The binder covered a surface of alkyl hydroperoxide reductase subunit F, from Bacillota, that brought together helices, loops and short stretches of strand. Charged side chains, hydrophobic patches and exposed backbone all lay within reach of the binder, a three-helix miniprotein of 71 residues. Nothing was measured: the structures and outcomes alike were computed predictions.

Target sequence: MDYDLIIVGAGPAGMTAGVFAARKGLKTAIVTKDVGGQVNWTTDIENYMGFQEIDGQALMEKFEIQVKELQLEEKLTPVQGIQRDGEGFRVRTEAGEELRGRAVLVCSGKRPRTLNVPGEVEFRNKGVSYCSTCDGPLFKNKPVAVVGGGNSAAKSALDLANYATEIHLISMTPLTADAILVERLNGNPKVKQHIEHTVTEIRGGPTVNRVLVEAVRSKERFEIPVQGVFIEIGLEPNVDFLGDLVERNEAGEVKIDCCCRTNVAGLYAAGDVSSVPEKQIIVAAGEGAKAAIIAWEDLLHAREPALVH

Starting binder sequence: MKGLSKKTRKRIYKRLKRYMKESDYYQGLLWQYNVLKARGDFGPKFKEVKKRLIRAYKLLFKRAIRQVLKE

This is the structural model for those sequences.
Amino acid sequence: MDYDLIIVGAGPAGMTAGVFAARKGLKTAIVTKDVGGQVNWTTDIENYMGFQEIDGQALMEKFEIQVKELQLEEKLTPVQGIQRDGEGFRVRTEAGEELRGRAVLVCSGKRPRTLNVPGEVEFRNKGVSYCSTCDGPLFKNKPVAVVGGGNSAAKSALDLANYATEIHLISMTPLTADAILVERLNGNPKVKQHIEHTVTEIRGGPTVNRVLVEAVRSKERFEIPVQGVFIEIGLEPNVDFLGDLVERNEAGEVKIDCCCRTNVAGLYAAGDVSSVPEKQIIVAAGEGAKAAIIAWEDLLHAREPALVH
Amino acid sequence: MKGLSKKTRKRIYKRLKRYMKESDYYQGLLWQYNVLKARGDFGPKFKEVKKRLIRAYKLLFKRAIRQVLKE
């Protein structure tokens, strides 16, 4: 085995777990696409104890400094897959490496759900956005689309009305947002509602210039000229690389017990990827620490099973 | 980069280029920066984006150096 513990992801949970595992003497690797994940986009963090206020990028930099003070391996490459391999696990990376570890800790967080339509990937950062608070100011005096029907989509449409010339709110279903938000949408002359319509394609030149929509019932199709498309249909766990390896709940989150253990011996999860309901930075950090300690204890008992009993 | 060979410097810049391309955060900031710059919008949002973009670049550069030197 190349490692005692392989950690997937370098957000608050993954970096905390790395520090705790390394301090326990575990040969540890962190494998991650990026450092900090969604936290880098968060500003004015006021609920991480120890700081009255801190920027998300600054907080993640402080975490990484603690990681760098330890002799653990960091690999900046996405994980493609994880497979059981005898008594351990085999982790494949996009960079073409294959890592073998006794245990794996998944700390891969969540990402915005995607529509999975033509143009969505092509126009990412070219008119397609998943964060209206981040990107709304880019669409000053431009028409935009918001896709979704819940509270997140409603709030985004109302926020974008401060910047955009018109907002096309496109919902496959009747709006499920709270009544007060629906009333505010109905009262805003910039907001044009397309209820029971879907986006089938996102088109443009160098950047987005229109969306194709289809009415759910009539199948009528038409184009809406927009320069931005905000996709506000919720979050999903980053678990594609796990395939069917572990049990997941209805939200697709990795199911864990109180000790961060999954249904697969030697496989753990912590943070937003897991079934822990509290999706807060400080909880993710604490879960990462707990997972590393529990993994260390389990590895120790596996080496010396007679002493356990 | 003091004391590093030309071959090592090339490896670092190649690695940095990959990290920049693969970083969703860096690419998102770059998009914001380019849009605001092109329209001459140099207000508070531009200043914030520029500061964050420079910081993100420096972090990716440090990571690229560390990784190449470990190899």
């Amino acid at each position: 085995m190349d490692y005692d513990l392989i950690i997937v992801g370098a957000g608050p949970a993954g970096m905390t777990a790395g520090v705790f595992a390394a301090r326990k003497g575990l040969k540890t690797a962190i494998v991650t696409k990026d450092v900090g994940g969604q936290v880098n986009w968060t500003t004015d963090i006021e609920n991480y104890m120890g700081f009255q206020e801190i920027d998300g990028q600054a907080l993640m930099e402080k975490f990484e400094i603690q990681v760098k003070e330890l002799q653990l391996e960091e690999k900046l490459t996405p994980v493609q897959g994880i497979q059981r391999d005898g008594e351990g696990f085999r982790v494949r990376t996009e960079a073409g490496e294959e890592l073998r570890g006794r245990a794996v800790l998944v700390c891969s967080g969540k990402r915005p759900r995607t529509l999975n339509v033509p143009g969505e990937v092509e126009f990412r950062n070219k008119g397609v956005s998943y964060c209206s608070t981040c990107d709304g100011p880019l669409f000053k005096n431009k028409p935009v689309a918001v896709v979704g029907g819940g509270n997140s989509a409603a709030k985004s449409a109302l926020d974008l009305a401060n910047y955009a010339t018109e907002i096309h709110l496109i919902s496959m279903t009747p709006l499920t947002a709270d009544a007060i938000l629906v009333e505010r949408l109905n009262g805003n002359p910039k907001v044009k509602q397309h209820i029971e319509h879907t986006v089938t394609e996102i088109r443009g030149g160098p950047t987005v210039n229109r969306v194709l929509v289809e009415a759910v019932r009539s199948k009528e199709r038409f184009e809406i000229p927009v320069q931005g498309v905000f996709i506000e249909i919720g979050l999903e766990p980053n678990v594609d690389f796990l395939g069917d390896l572990v049990e997941r709940n209805e939200a697709g989150e990795v199911k864990i017990d109180c000790c961060c253990r999954t249904n697969v011996a030697g496989l753990y999860a912590a943070g937003d990827v897991s079934s822990v309901p509290e999706k807060q930075i400080i909880v993710a950090a604490g879960e990462g620490a707990k997972a590393a300690i529990i993994a260390w204890e389990d590895l120790l008992h596996a080496r010396e099973p007679a002493l356990v009993h | 980069m003091k004391g590093l060979s030309k071959k090592t410097r090339k490896r670092i810049y190649k690695r940095l280029k990959r990290y920049m391309k693969e970083s969703d955060y860096y690419q998102g900031l770059l998009w914001q920066y380019n849009v605001l710059k092109a329209r001459g919008d140099f207000g508070p949002k531009f200043k914030e984006v520029k500061k964050r973009l420079i910081r993100a670049y420096k972090l990716l550069f440090k990571r690229a150096i560390r990784q190449v030197l470990k190899e």

Each variant was made from, and compared with, the working design, meaning the best design up to that point.

## Variant 1: V35R

For this binder, V35R was predicted to hinder binding severely. The binder's V35, in helix 2, had rested against target L138, and with arginine there the binder could no longer be placed reliably. A long, charged side chain probably suited that hydrophobic contact poorly. The valine stayed.

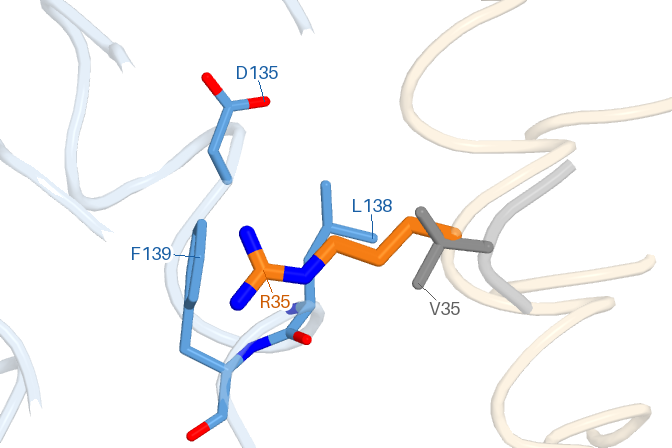
V35R, overlaid on the earlier design's pose, with the old side chain in gray, the new one in orange and target D135, L138 and F139 in blue. In every panel, a dashed line is a polar contact in that particular model; the discussion ignores those that don't recur across predictions.

## Variant 2: A56Y

Predicted affinity following A56Y turned out higher. The alanine, in helix 3, had hardly reached target Q57. Tyrosine lay against Q57 and hydrogen bonded to target D34 and the backbone of target V35. Its ring apparently bridged a gap and carried a hydroxyl to partners beyond alanine's reach. A56Y entered the working design.

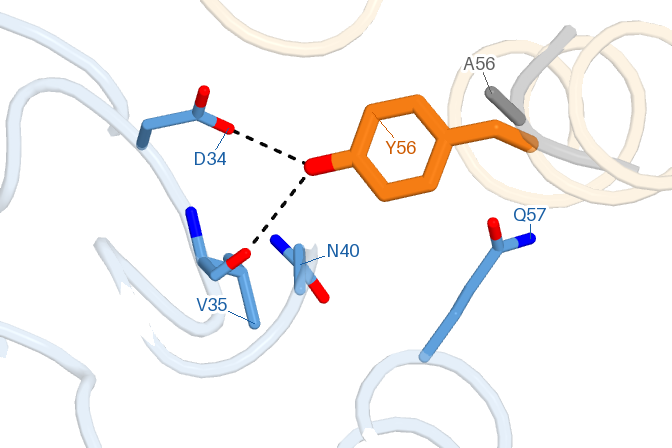
A56Y beside target D34, V35, N40 and Q57.

## Variant 3: Y25V

The Y25V change hurt modelled binding. In helix 2, the tyrosine had nestled against target N40, W41 and Q57, hydrogen bonding to Q57 and the N40 backbone. Valine kept only the packing with N40 and W41, and binder R18 and Q32 lost hydrogen bonds to the target backbone. A short, branched side chain probably could not cover the same surface as a ring. The change was dropped.

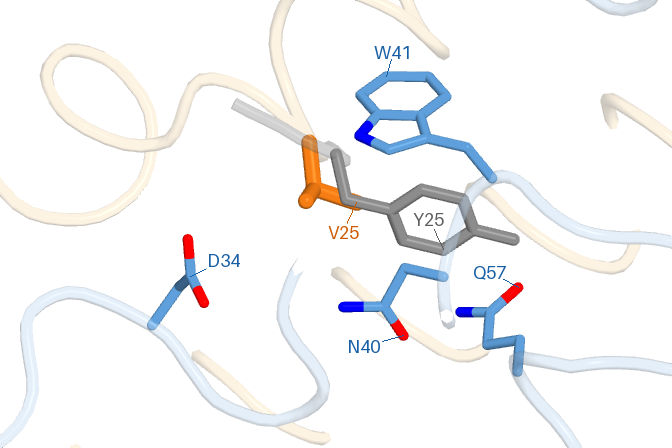
Y25V with target N40, W41 and Q57.

## Variant 4: Y25Q

For this binder, Y25Q greatly hindered predicted binding. No dependable arrangement of the complex emerged, so glutamine's contacts could not be read. Glutamine can form hydrogen bonds but lacks a broad, rigid face, which suggested that tyrosine's packing against target N40, W41 and Q57 mattered. The working design kept Y25.

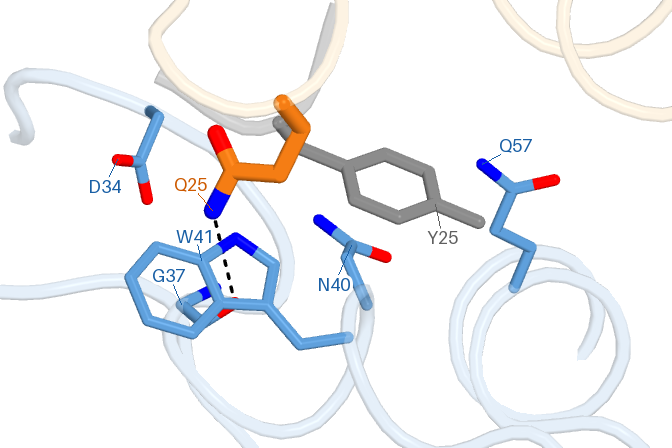
Y25Q with target D34, N40, W41 and Q57.

## Variant 5: Y56S

Computed affinity following Y56S came out lower. Serine only grazed target Q57 and gave up the hydrogen bonds to target D34 and the backbone of target V35. Both side chains carry a hydroxyl, so tyrosine's advantage seemed to lie in its reach and bulk. The binder retained Y56.

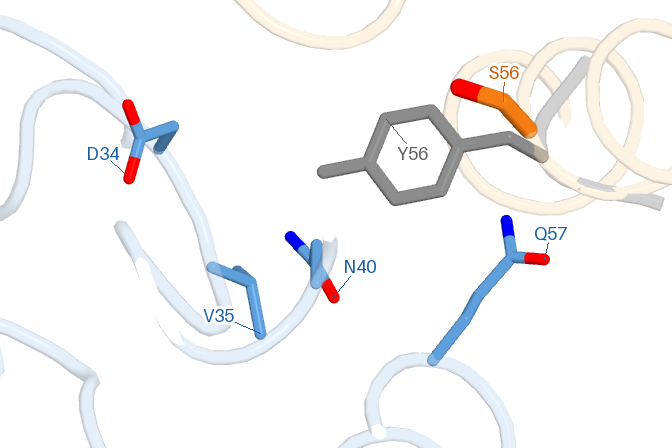
Y56S near target D34, V35 and Q57.

## Variant 6: Q32Y

The Q32Y change was predicted to hurt binding badly. This helix 2 glutamine had hydrogen bonded to target D135 and the backbone of target C134 while leaning on target L138. The variant yielded no trustworthy placement, perhaps because a rigid ring could not fit the polar niche that glutamine had occupied. Glutamine remained.

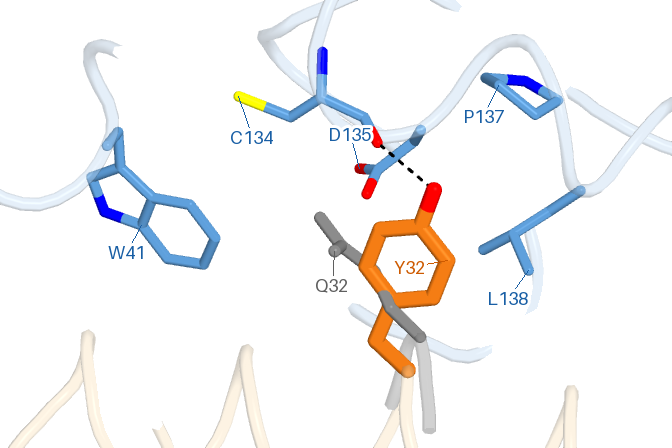
Q32Y among target C134, D135, P137 and L138.

## Variant 7: D24I

For this binder, D24I hindered computed binding. The aspartate, early in helix 2, had formed salt bridges with target K33 and R124, whereas isoleucine merely brushed target K33 and W41. The likely cost was losing charge pairing with little packing in return. The working design kept D24.

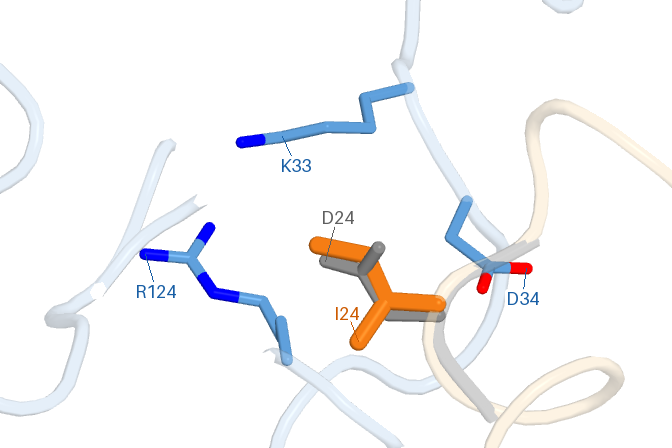
D24I beside target K33, D34 and R124.

## Variant 8: Q67N

Modelled affinity following Q67N turned out higher. Near the end of helix 3, glutamine had made only glancing contact with target E74, while asparagine hydrogen bonded to its backbone. The same amide on a shorter stem presumably lined up better. Binder E22 also came near the similarly charged target E94, but the overall prediction still improved, and Q67N was carried forward.

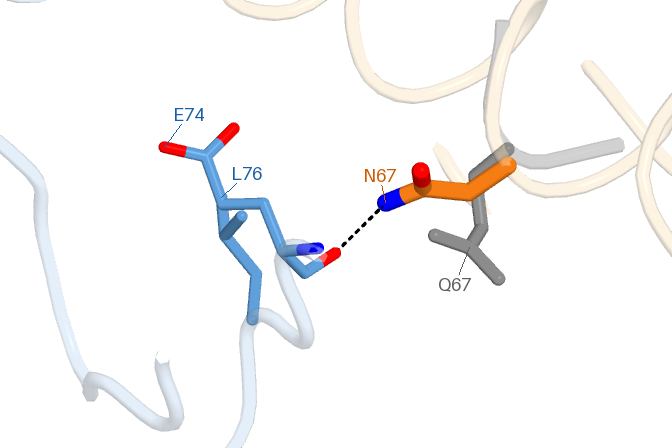
Q67N with target E74 and L76.

## Variant 9: R63L

The R63L change helped predicted binding. In helix 3, arginine had lain against target V35 and L76 and formed a salt bridge with target E64. Leucine settled against target E74 and L76, while binder L59 shifted its contacts from target E61 to target V35 and E64. Compact hydrophobic packing may have outweighed the salt bridge, since charges must shed water to pair. R63L joined the working design.

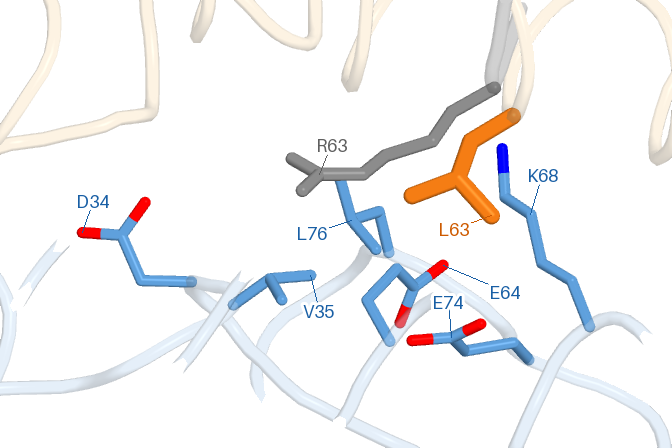
R63L among target V35, E64, E74 and L76.

## Variant 10: R39D

For this binder, R39D was roughly neutral for modelled binding. The helix 2 arginine had touched target L138 and hydrogen bonded to the target backbone at P137 and L138. Aspartate instead paired with target K142, so one interaction plausibly made up for the others. The arginine stayed.

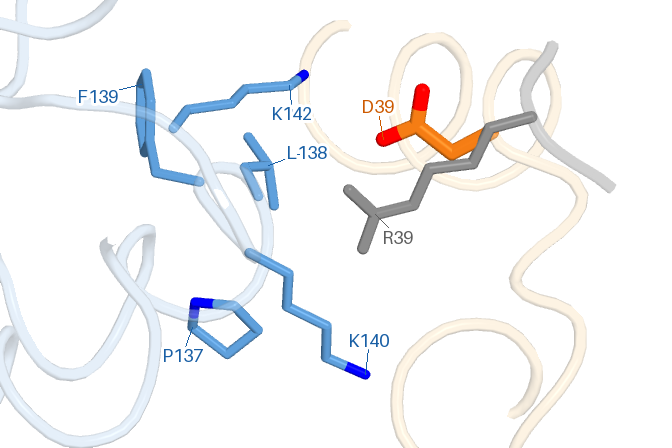
R39D near target P137, L138 and K142.

## Variant 11: Y25F

Predicted affinity following Y25F was essentially unchanged. Phenylalanine lost tyrosine's hydrogen bonds but preserved its packing against target N40, W41 and Q57, and binder R52 gained a hydrogen bond to Q57. Read alongside valine and glutamine, this pointed to the aromatic ring as the important feature. Tyrosine remained in the working design.

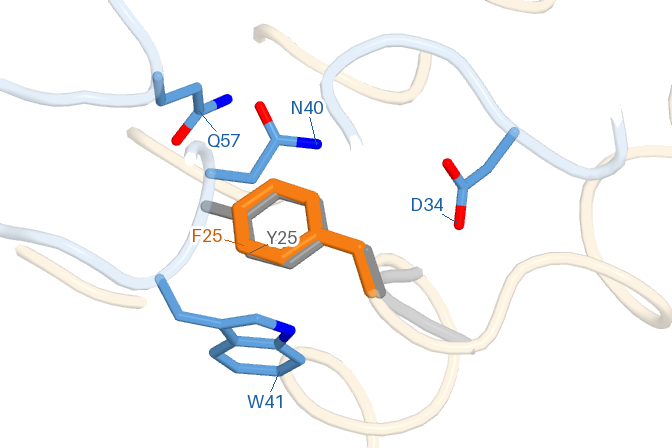
Y25F with target N40, W41 and Q57.

## Variant 12: E22Q and G28S

Together, the E22Q and G28S changes helped computed binding. In helix 1, glutamate had skimmed target K33 and P78, whereas glutamine hydrogen bonded to the target backbone at K33 and L76. An amide can donate hydrogen bonds, which a carboxylate cannot.

In helix 2, glycine had scarcely met target W41 and N125, and serine now sat against W41. Binder S23 lost a hydrogen bond to target D34, though binder D24 no longer crowded that negative charge. Neither change was tried alone, so the credit could not be divided. Both were carried forward.

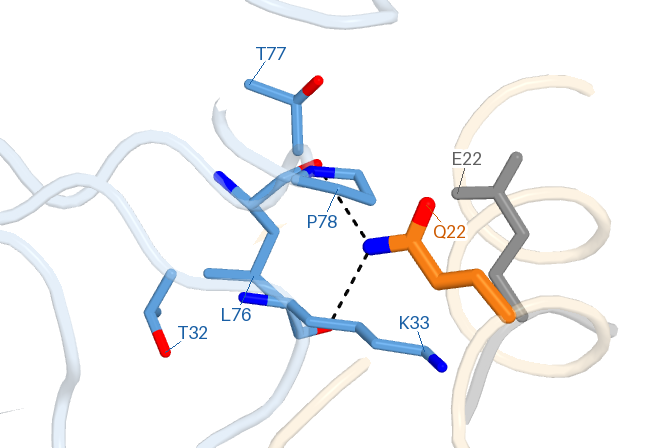
E22Q beside target K33, L76 and P78.

## Variant 13: W31S

For this binder, W31S made little difference to predicted binding. The helix 2 tryptophan had spread across target N125, K126, G127, D135, L138 and F139. Serine retained only the packing and backbone hydrogen bond with N125, and binder Q32 and R39 lost contacts too. Although binder R66 gained a hydrogen bond to the backbone of target K68, the contacts did not explain why so much could be spared. Tryptophan stayed.

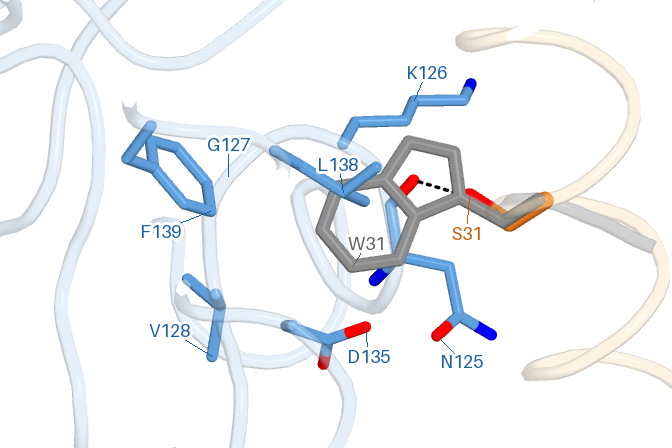
W31S with target N125, K126, G127, D135, L138 and F139.

## Variant 14: Q27L

Computed affinity following Q27L came out about the same. Both side chains, in helix 2, only just reached target N125, so their polarity probably mattered little. A salt bridge between binder D41 and target K140 disappeared without evident cost. The change was not kept.

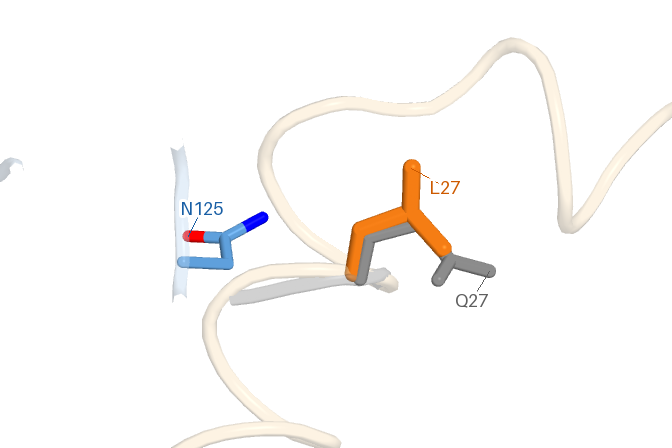
Q27L near target N125.

## Variant 15: L63M

The L63M change was about neutral for predicted binding. Methionine preserved leucine's contacts with target E74 and L76 and also reached target V35, while binder D41 again lost its pairing with target K140. The patch seemed to accept either hydrophobic side chain, and leucine was retained.

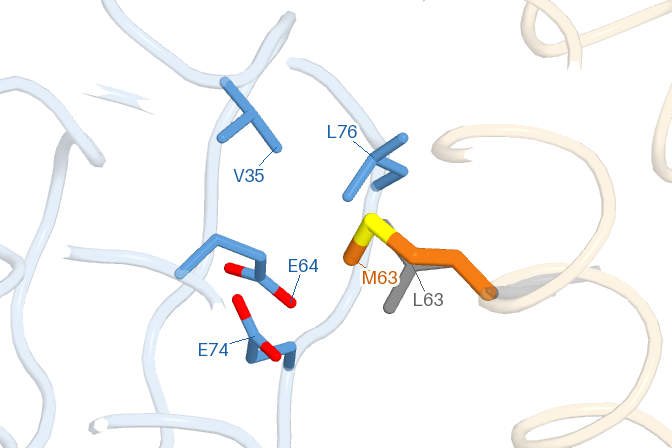
L63M among target V35, E64, E74 and L76.

## The final design and what the target favored

Variant 12 was the best overall. It carried E22Q, G28S, A56Y, R63L and Q67N, had a confidently modelled interface, and was predicted to bind far better than the start.

Final binder sequence: MKGLSKKTRKRIYKRLKRYMKQSDYYQSLLWQYNVLKARGDFGPKFKEVKKRLIRYYKLLFKLAIRNVLKE

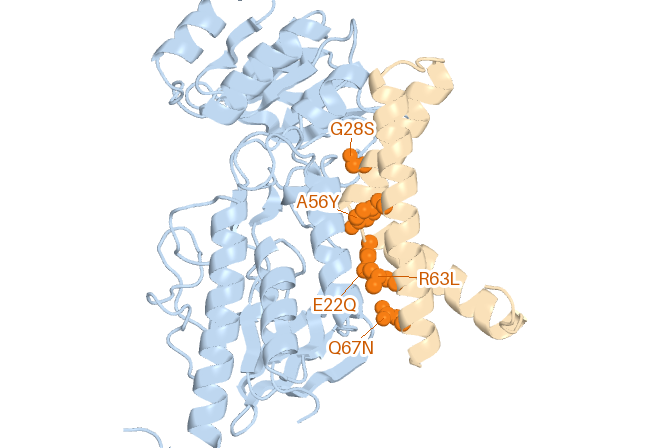
The whole final complex, with the target in pale blue, the binder in pale orange and side chains that differ from the start as orange spheres.

The predictions favored an aromatic ring at binder position 25, against target N40, W41 and Q57, and a tyrosine at 56 reaching past Q57 to the backbone of target V35. Around target C134, D135 and L138, they favored glutamine at binder position 32 and valine at 35. Aspartate at 24 complemented target K33. Along the target strand bearing E74 and L76, they preferred leucine or methionine at 63 and asparagine at 67. Binder Q22 and S28 were favored as a pair, while positions 27, 31 and 39 each tolerated the one substitution tried.

The predictions argued most strongly against glutamine at binder position 25, tyrosine at 32 and arginine at 35. They also disfavored small side chains at 25 or 56, isoleucine in place of the acid at 24, and arginine at 63.